The starting design is a nanobody modelled against a DUF2591 domain-containing protein from Massilia. All structures and binding effects described here are computed, and none has been tested by experiment.

Target: MSARVQVVDLTGADLDYWVARARGTPAEHLRIETVPRTDNRICVNASGPIPARFDPSTNWAIGGPIIERERIHVAPISRRESLGDLAGKWTACIHAAPVRPAVQFGESALAAAMRAYVASVYGATVGAAP

Starting design: QVQLQESGGGLVQAGGSLRLSCAASGSDFRIVIVDWDRQAPGKQRELVATIAALGYIGYADSVKGRFTISRDNAKNTVYLQMNSLKPEDTAVYYCNARIVTPRRGFRDYWGQGTQVTVSS

Structure prediction before any mutation:
Amino acid sequence: MSARVQVVDLTGADLDYWVARARGTPAEHLRIETVPRTDNRICVNASGPIPARFDPSTNWAIGGPIIERERIHVAPISRRESLGDLAGKWTACIHAAPVRPAVQFGESALAAAMRAYVASVYGATVGAAP
Amino acid sequence: QVQLQESGGGLVQAGGSLRLSCAASGSDFRIVIVDWDRQAPGKQRELVATIAALGYIGYADSVKGRFTISRDNAKNTVYLQMNSLKPEDTAVYYCNARIVTPRRGFRDYWGQGTQVTVSS
């Protein structure tokens, strides 16, 4: 059985990869690359003539239009630290038919929103990113 | 519209147990987060326990190990099991819920409160 990853646990390039997949970008056009001389992994979309970094989970210029188009609800969790295991400070939800509402959480508005989007397409789990 | 109803409060001796219920009713909604707060006379409202979608649960330090929060999704009801009760637990307990609906997005609802009194 192949390993499954909880959408709520996706971060960084892995989350960005699945956002691209949810938008319909074929896997063969996506790469996870390590930035030279760092441990930073990035998602690169090579669908167009010039490969480009795709970072909707950390870049509002990329993620904001997705929130707007998909009408993602995003709200801060206003209660304090005694919430314990709520790692993120934000909740997000999308009511995309035909899937039941995809409620997600994240440490940022973008992370929560992008997780909600991925979950709205694939449910609570996905495969490992390459 | 969604309504919240708390129940299960009452008078109990120290060391005893009570189970509070918070039932949500209405149409076409999902529960995102339910918190139990409490407020004793002259004190600030205190978050006691929380349960959220995807299985997140949290407790205030003052109740860890004694209180257990749980949910029954079929009944849209969240429970707070309170064991080993102390006089310091005496308060009005409120449930509050963040709910999501297709038409209105996120909305917060508050229950009326239920009194818990723990005698020494």

Numbering runs sequentially along each chain rather than following an antibody scheme. The binder's CDR3 lays F106 across target strand residues H73 to A75 and T91 to C93. Its CDR1 and CDR2 gather around target F105, while framework residue L47 rests against target R79, S82 and L83. Every substitution is made in the binder.

What does L54→T/Y59→L do, given that L54 touches target V8, Q104 and F105, and Y59 has no stable contact?

Prediction: The pair is expected to hurt and is set aside. T54 keeps the same partners and L59 grazes target L83, but binder A53 and Y56 lose target F105. The smaller, more polar threonine may support this hydrophobic cluster less well.

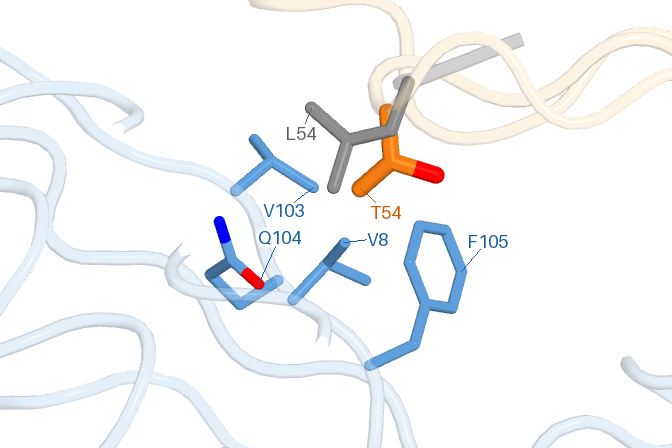
L54→T beside target V8, Q104 and F105, with the old side chain gray, the new one orange and target residues blue. In every panel, a dashed line is a polar contact in that particular model; some don't hold up in repeat predictions, and the text doesn't count them.

Binder A53 rests on target F105, and binder F106 spans the strands. How does A53→I/F106→Y fare?

Prediction: It is strongly disfavored by the calculation. No reliable binding pose emerges, so contacts cannot show whether the added bulk or the new hydroxyl is responsible.

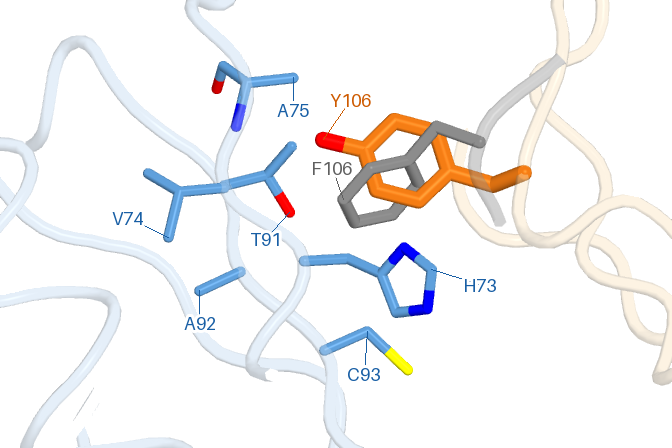
F106→Y laid onto the earlier pose, with target H73 to A75 and T91 to C93.

What about D35→E/I57→L, where D35 brushes target R79 and I57 has no lasting partner?

Prediction: The mutant is predicted to be tolerated, with no clear gain, so the starting design remains the running best. The longer E35 hydrogen-bonds to target S78 and forms a salt bridge with R80, while L57 skims the target loop from L83 to L86. The new polar bonds may only repay the cost of displacing water.

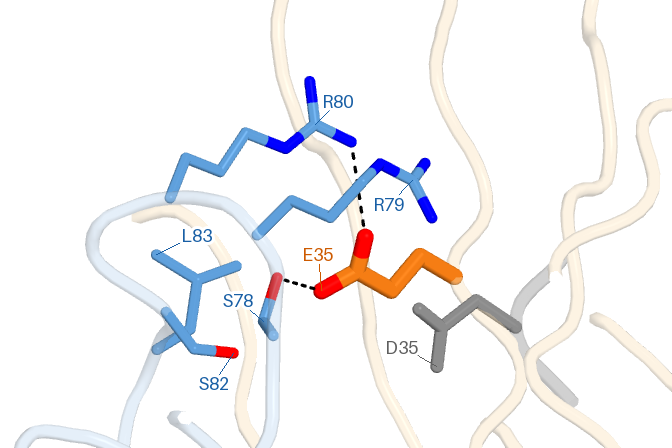
D35→E with target S78, R79 and R80.

Binder R30 lightly touches target R100 and P101, and binder P102 lies against target H95. What follows from R30→Y/P102→R?

Prediction: The pair is predicted to strengthen binding and becomes the running best. Y30 settles against target P101 and V103, while R102 brushes target H95 and A97 to V99. Replacing a positive charge near target R100 with a ring that packs is a plausible reason, although neither substitution is tested alone.

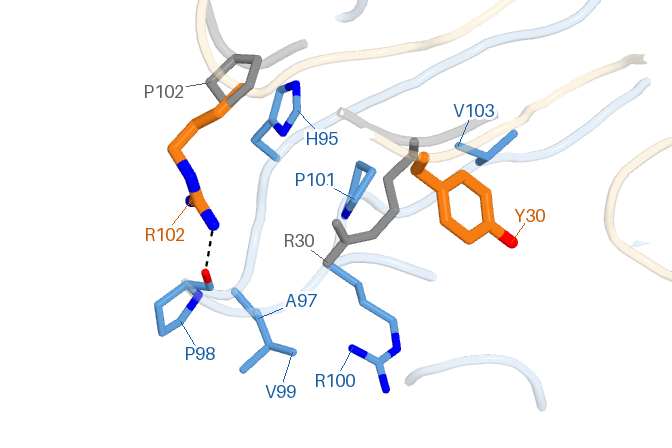
R30→Y/P102→R with target H95, A97 to P101 and V103.

How does G58→S/Y59→Q/R102→K compare, when G58 and Y59 graze target L83 and R102 sits loosely by target H95?

Prediction: It is predicted to be severely damaging. S58 packs against target L83, Q59 has no stable contact, and K102 makes a backbone hydrogen bond to target H95. Binder V100 loses target P101, but the contacts do not explain so large a decline.

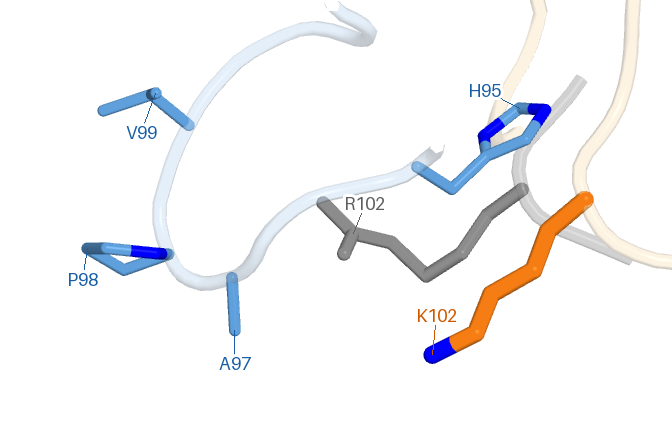
R102→K near target H95 and A97 to V99.

Binder L54 and Y56 share target V8 and F105, with L54 also on Q104 and Y56 on D85 and L86. What happens with L54→V/Y56→R?

Prediction: Binding is predicted to weaken greatly. R56 forms salt bridges with target D9 and D85 but leaves V8 and F105, and V54 loses target Q104. Charge pairing seems a poor replacement for hydrophobic packing here.

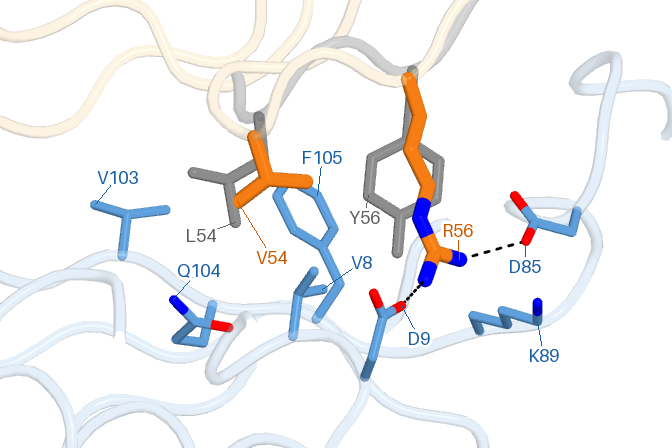
L54→V/Y56→R with target V8, D9, D85, Q104 and F105.

What does G58→P/T101→E/F106→H do, where G58 grazes target L83, T101 makes a backbone hydrogen bond to target H95, and F106 covers the strands?

Prediction: The calculation strongly disfavors it. The binder cannot be placed with confidence. A polar histidine may suit the strand surface poorly, though the rigid proline or the new charge could also contribute.

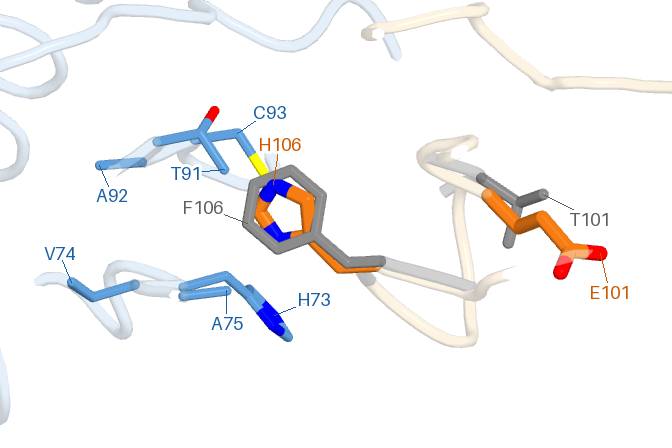
T101→E/F106→H with target H73 to A75 and T91 to C93.

Binder A52 touches target F105, and binder G105 just reaches target H73. What is the effect of A52→G/G105→D?

Prediction: This mutant is expected to hurt badly. It yields no dependable pose to interpret. Adding a glycine to one loop and removing one from another could alter the shape of either.

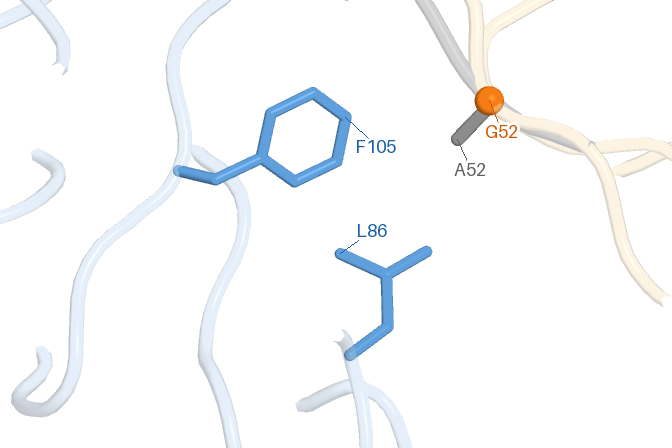
A52→G laid onto the earlier pose, beside target L86 and F105.

How does V100→T/F106→W fare, with V100 against target C93 and P101, and F106 on the strands?

Prediction: It is predicted to weaken binding. Both new residues keep the old partners, yet binder V32 loses target F105 and binder R98 loses its hydrogen bond to target P76. The larger ring may shift the binder's seating.

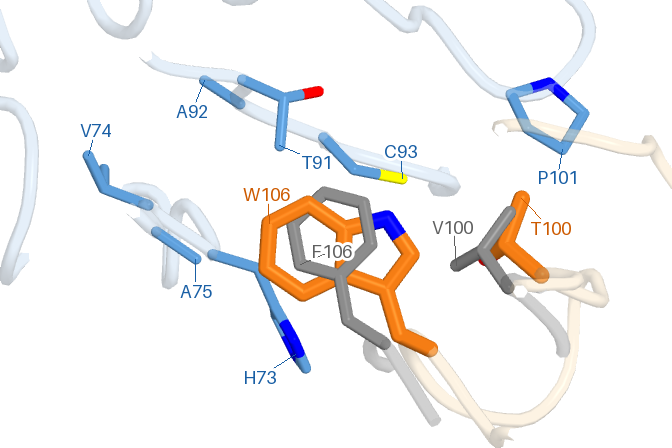
V100→T/F106→W with target H73 to A75, T91 to C93 and P101.

Binder Y56 touches target V8, D85, L86 and F105, and binder R98 hydrogen-bonds to the backbone of target P76. What comes of Y56→H/R98→G?

Prediction: The pair is disfavored by the calculation. H56 retains only target L86, G98 has no stable partner, and binder I33 and F106 lose some packing. Both the smaller ring and a more flexible CDR3 base could be responsible.

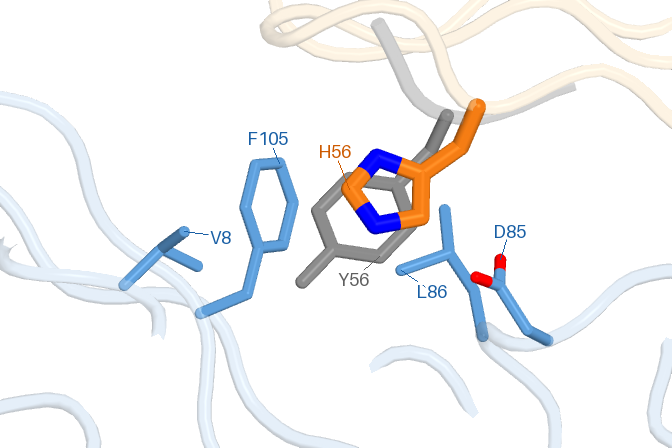
Y56→H with target V8, D85, L86 and F105.

What about V32→Q/A53→F, where both old residues touch target F105 and V32 also meets target V103?

Prediction: It is predicted to be highly damaging. Q32 keeps its neighbors and adds a hydrogen bond to target T91, whereas F53 makes no lasting contact. The ring may not fit where alanine does, or burying the glutamine may be costly.

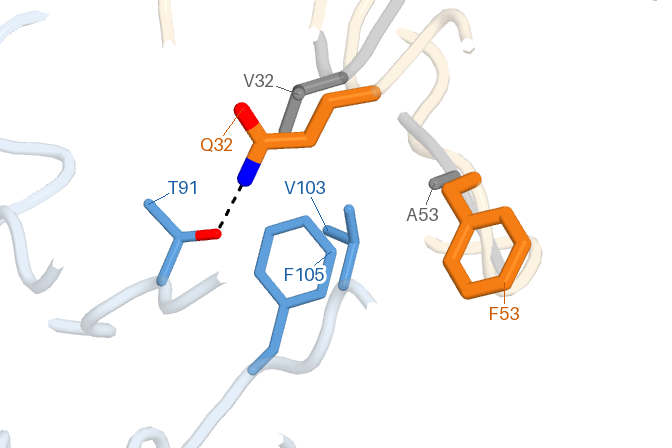
V32→Q/A53→F with target T91, V103 and F105.

Binder G58 still grazes target L83, and binder T101 still bonds to target H95. What does G58→N/T101→S bring?

Prediction: The pair is predicted to be advantageous and is carried forward. N58 hydrogen-bonds to the backbone of target S82 and rests on G84, while S101 only skims target H73 and H95. A better grip on the target loop is the likelier source of the gain, though it is not isolated.

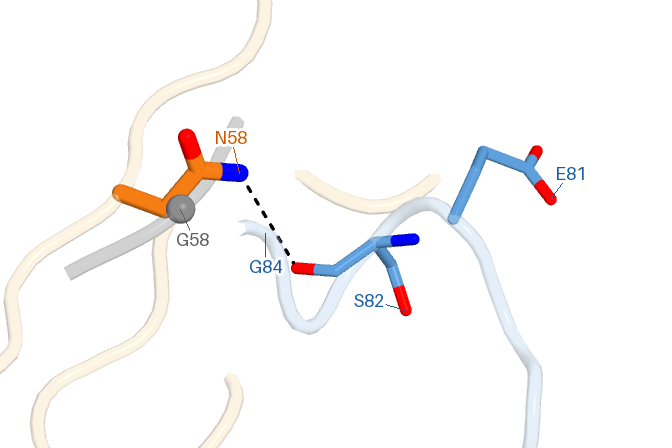
G58→N with target E81, S82 and G84.

How does R98→L/I99→T/D108→H compare, when R98 bonds to target P76 and the other two lack stable contacts?

Prediction: It is expected to help and becomes the running best. H108 packs against target E81 and hydrogen-bonds to it. L98 gives up the P76 bond and grazes target T91, while T99 stays clear of the target. Replacing an acid with a hydrogen-bond partner for a glutamate may account for the benefit.

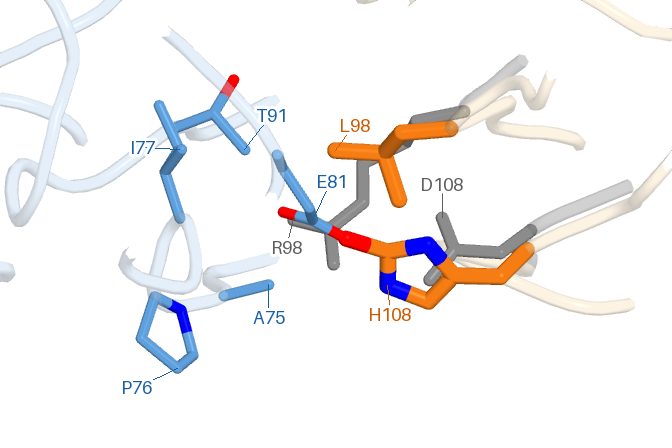
R98→L/D108→H with target P76, E81 and T91.

Binder D35 now lies against target E81, with F106 still across the strands. What happens with D35→R/F106→T?

Prediction: Binding is predicted to weaken sharply. R35 bonds to the backbone of target R80, and T106 bonds to target H73 but loses V74 and T91 to C93. The hydrogen bonds probably cannot replace the ring's broad coverage.

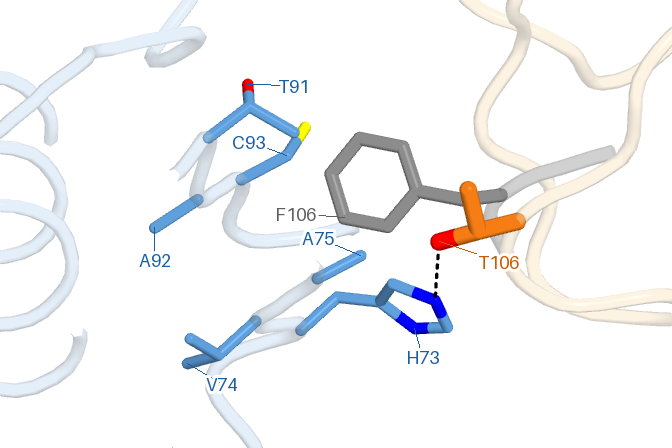
F106→T with target H73 to A75 and T91 to C93.

What follows from L54→G/Y56→I/R102→F, where L54 and Y56 cover target V8 and F105, and R102 now makes a backbone hydrogen bond to target H95?

Prediction: The mutant is heavily disfavored by the calculation. G54 loses contact, I56 keeps only target L86 and F105, and F102 touches target H95 without the bond. Stripping side-chain surface from CDR2 is a likely contributor.

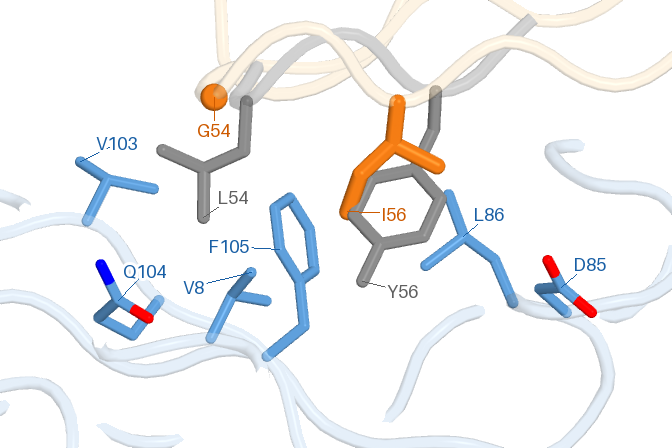
L54→G/Y56→I with target V8, D85, L86, Q104 and F105.

Binder Y59 brushes target L83, and F106 sits on the strands. What does Y59→W/F106→L do?

Prediction: It is expected to hurt greatly. No trustworthy pose is found. Leucine may be unable to stand in for a flat ring, but the bulky tryptophan cannot be ruled out.

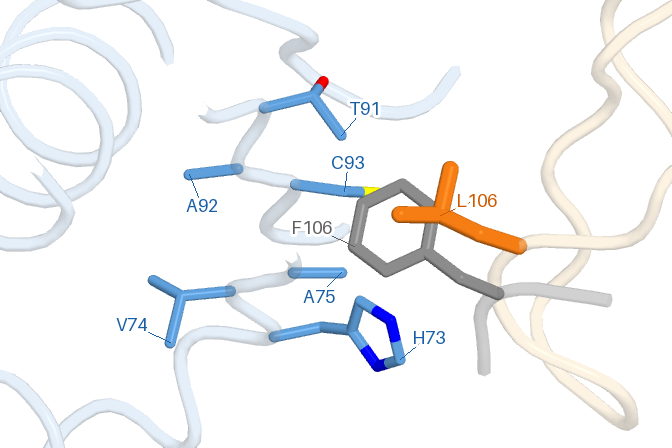
F106→L with target H73 to A75 and T91 to C93.

How does V32→L/Y56→L/F106→Y fare, with V32 and Y56 both on target F105, and F106 on the strands?

Prediction: The combination is predicted to be very damaging. Without a reliable pose, the cause stays uncertain. Both mutants containing Y106 end this way, which suggests, without proving, that its hydroxyl fits poorly.

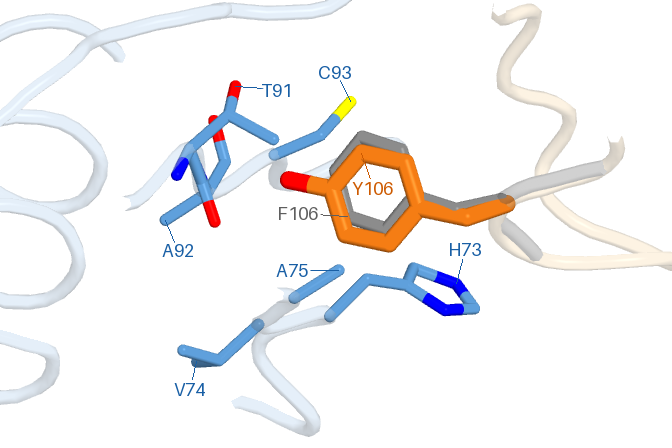
F106→Y laid onto the earlier pose, with target H73 to A75 and T91 to C93.

What is the effect of D35→E/L54→V, where D35 touches target E81 and L54 touches target V8, Q104 and F105?

Prediction: The pair is predicted to weaken binding. E35 meets target S82 and bonds to the backbone of L83, while V54 loses target Q104 and binder Y56 loses target F105. E35 appears in an earlier, tolerated mutant, so suspicion falls on the shorter valine, although the backgrounds differ.

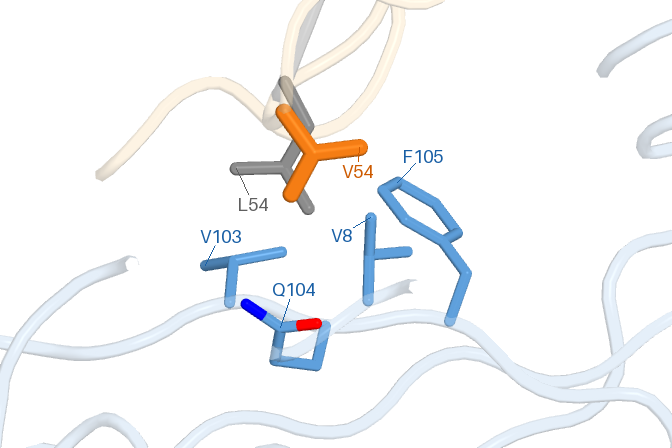
L54→V with target V8, Q104 and F105.

The best design overall carries R30→Y/G58→N/R98→L/I99→T/T101→S/P102→R/D108→H. The calculation strongly favors it over the start and models its interface with confidence.

Final design: QVQLQESGGGLVQAGGSLRLSCAASGSDFYIVIVDWDRQAPGKQRELVATIAALGYINYADSVKGRFTISRDNAKNTVYLQMNSLKPEDTAVYYCNALTVSRRRGFRHYWGQGTQVTVSS

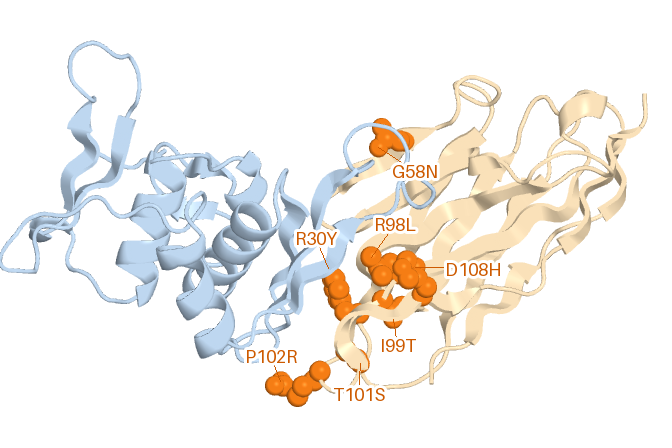
The whole final complex, with the target pale blue, the binder pale orange and side chains that differ from the start as orange spheres.

Against this target, the predictions favor a binder that preserves two largely hydrophobic contacts. One is phenylalanine at binder position 106, lying across target H73 to A75 and T91 to C93. The other is the cluster around target F105: compact V32, small A53, a full-length leucine at 54, and a tyrosine at 56 that also reaches target V8, D85 and L86. Every mutant altering these positions is disfavored, although each carries more than one substitution.

The predicted gains lie around those contacts. Favored combinations place an aromatic residue at binder position 30 against target V103, asparagine at 58 by the target loop from S82 to G84, arginine at 102 by target H95, and histidine at 108 against target E81. The calculations argue against enlarging binder position 53, shrinking 54, or trading the rings at 56 and 106 for polar side chains, even when new hydrogen bonds or salt bridges result.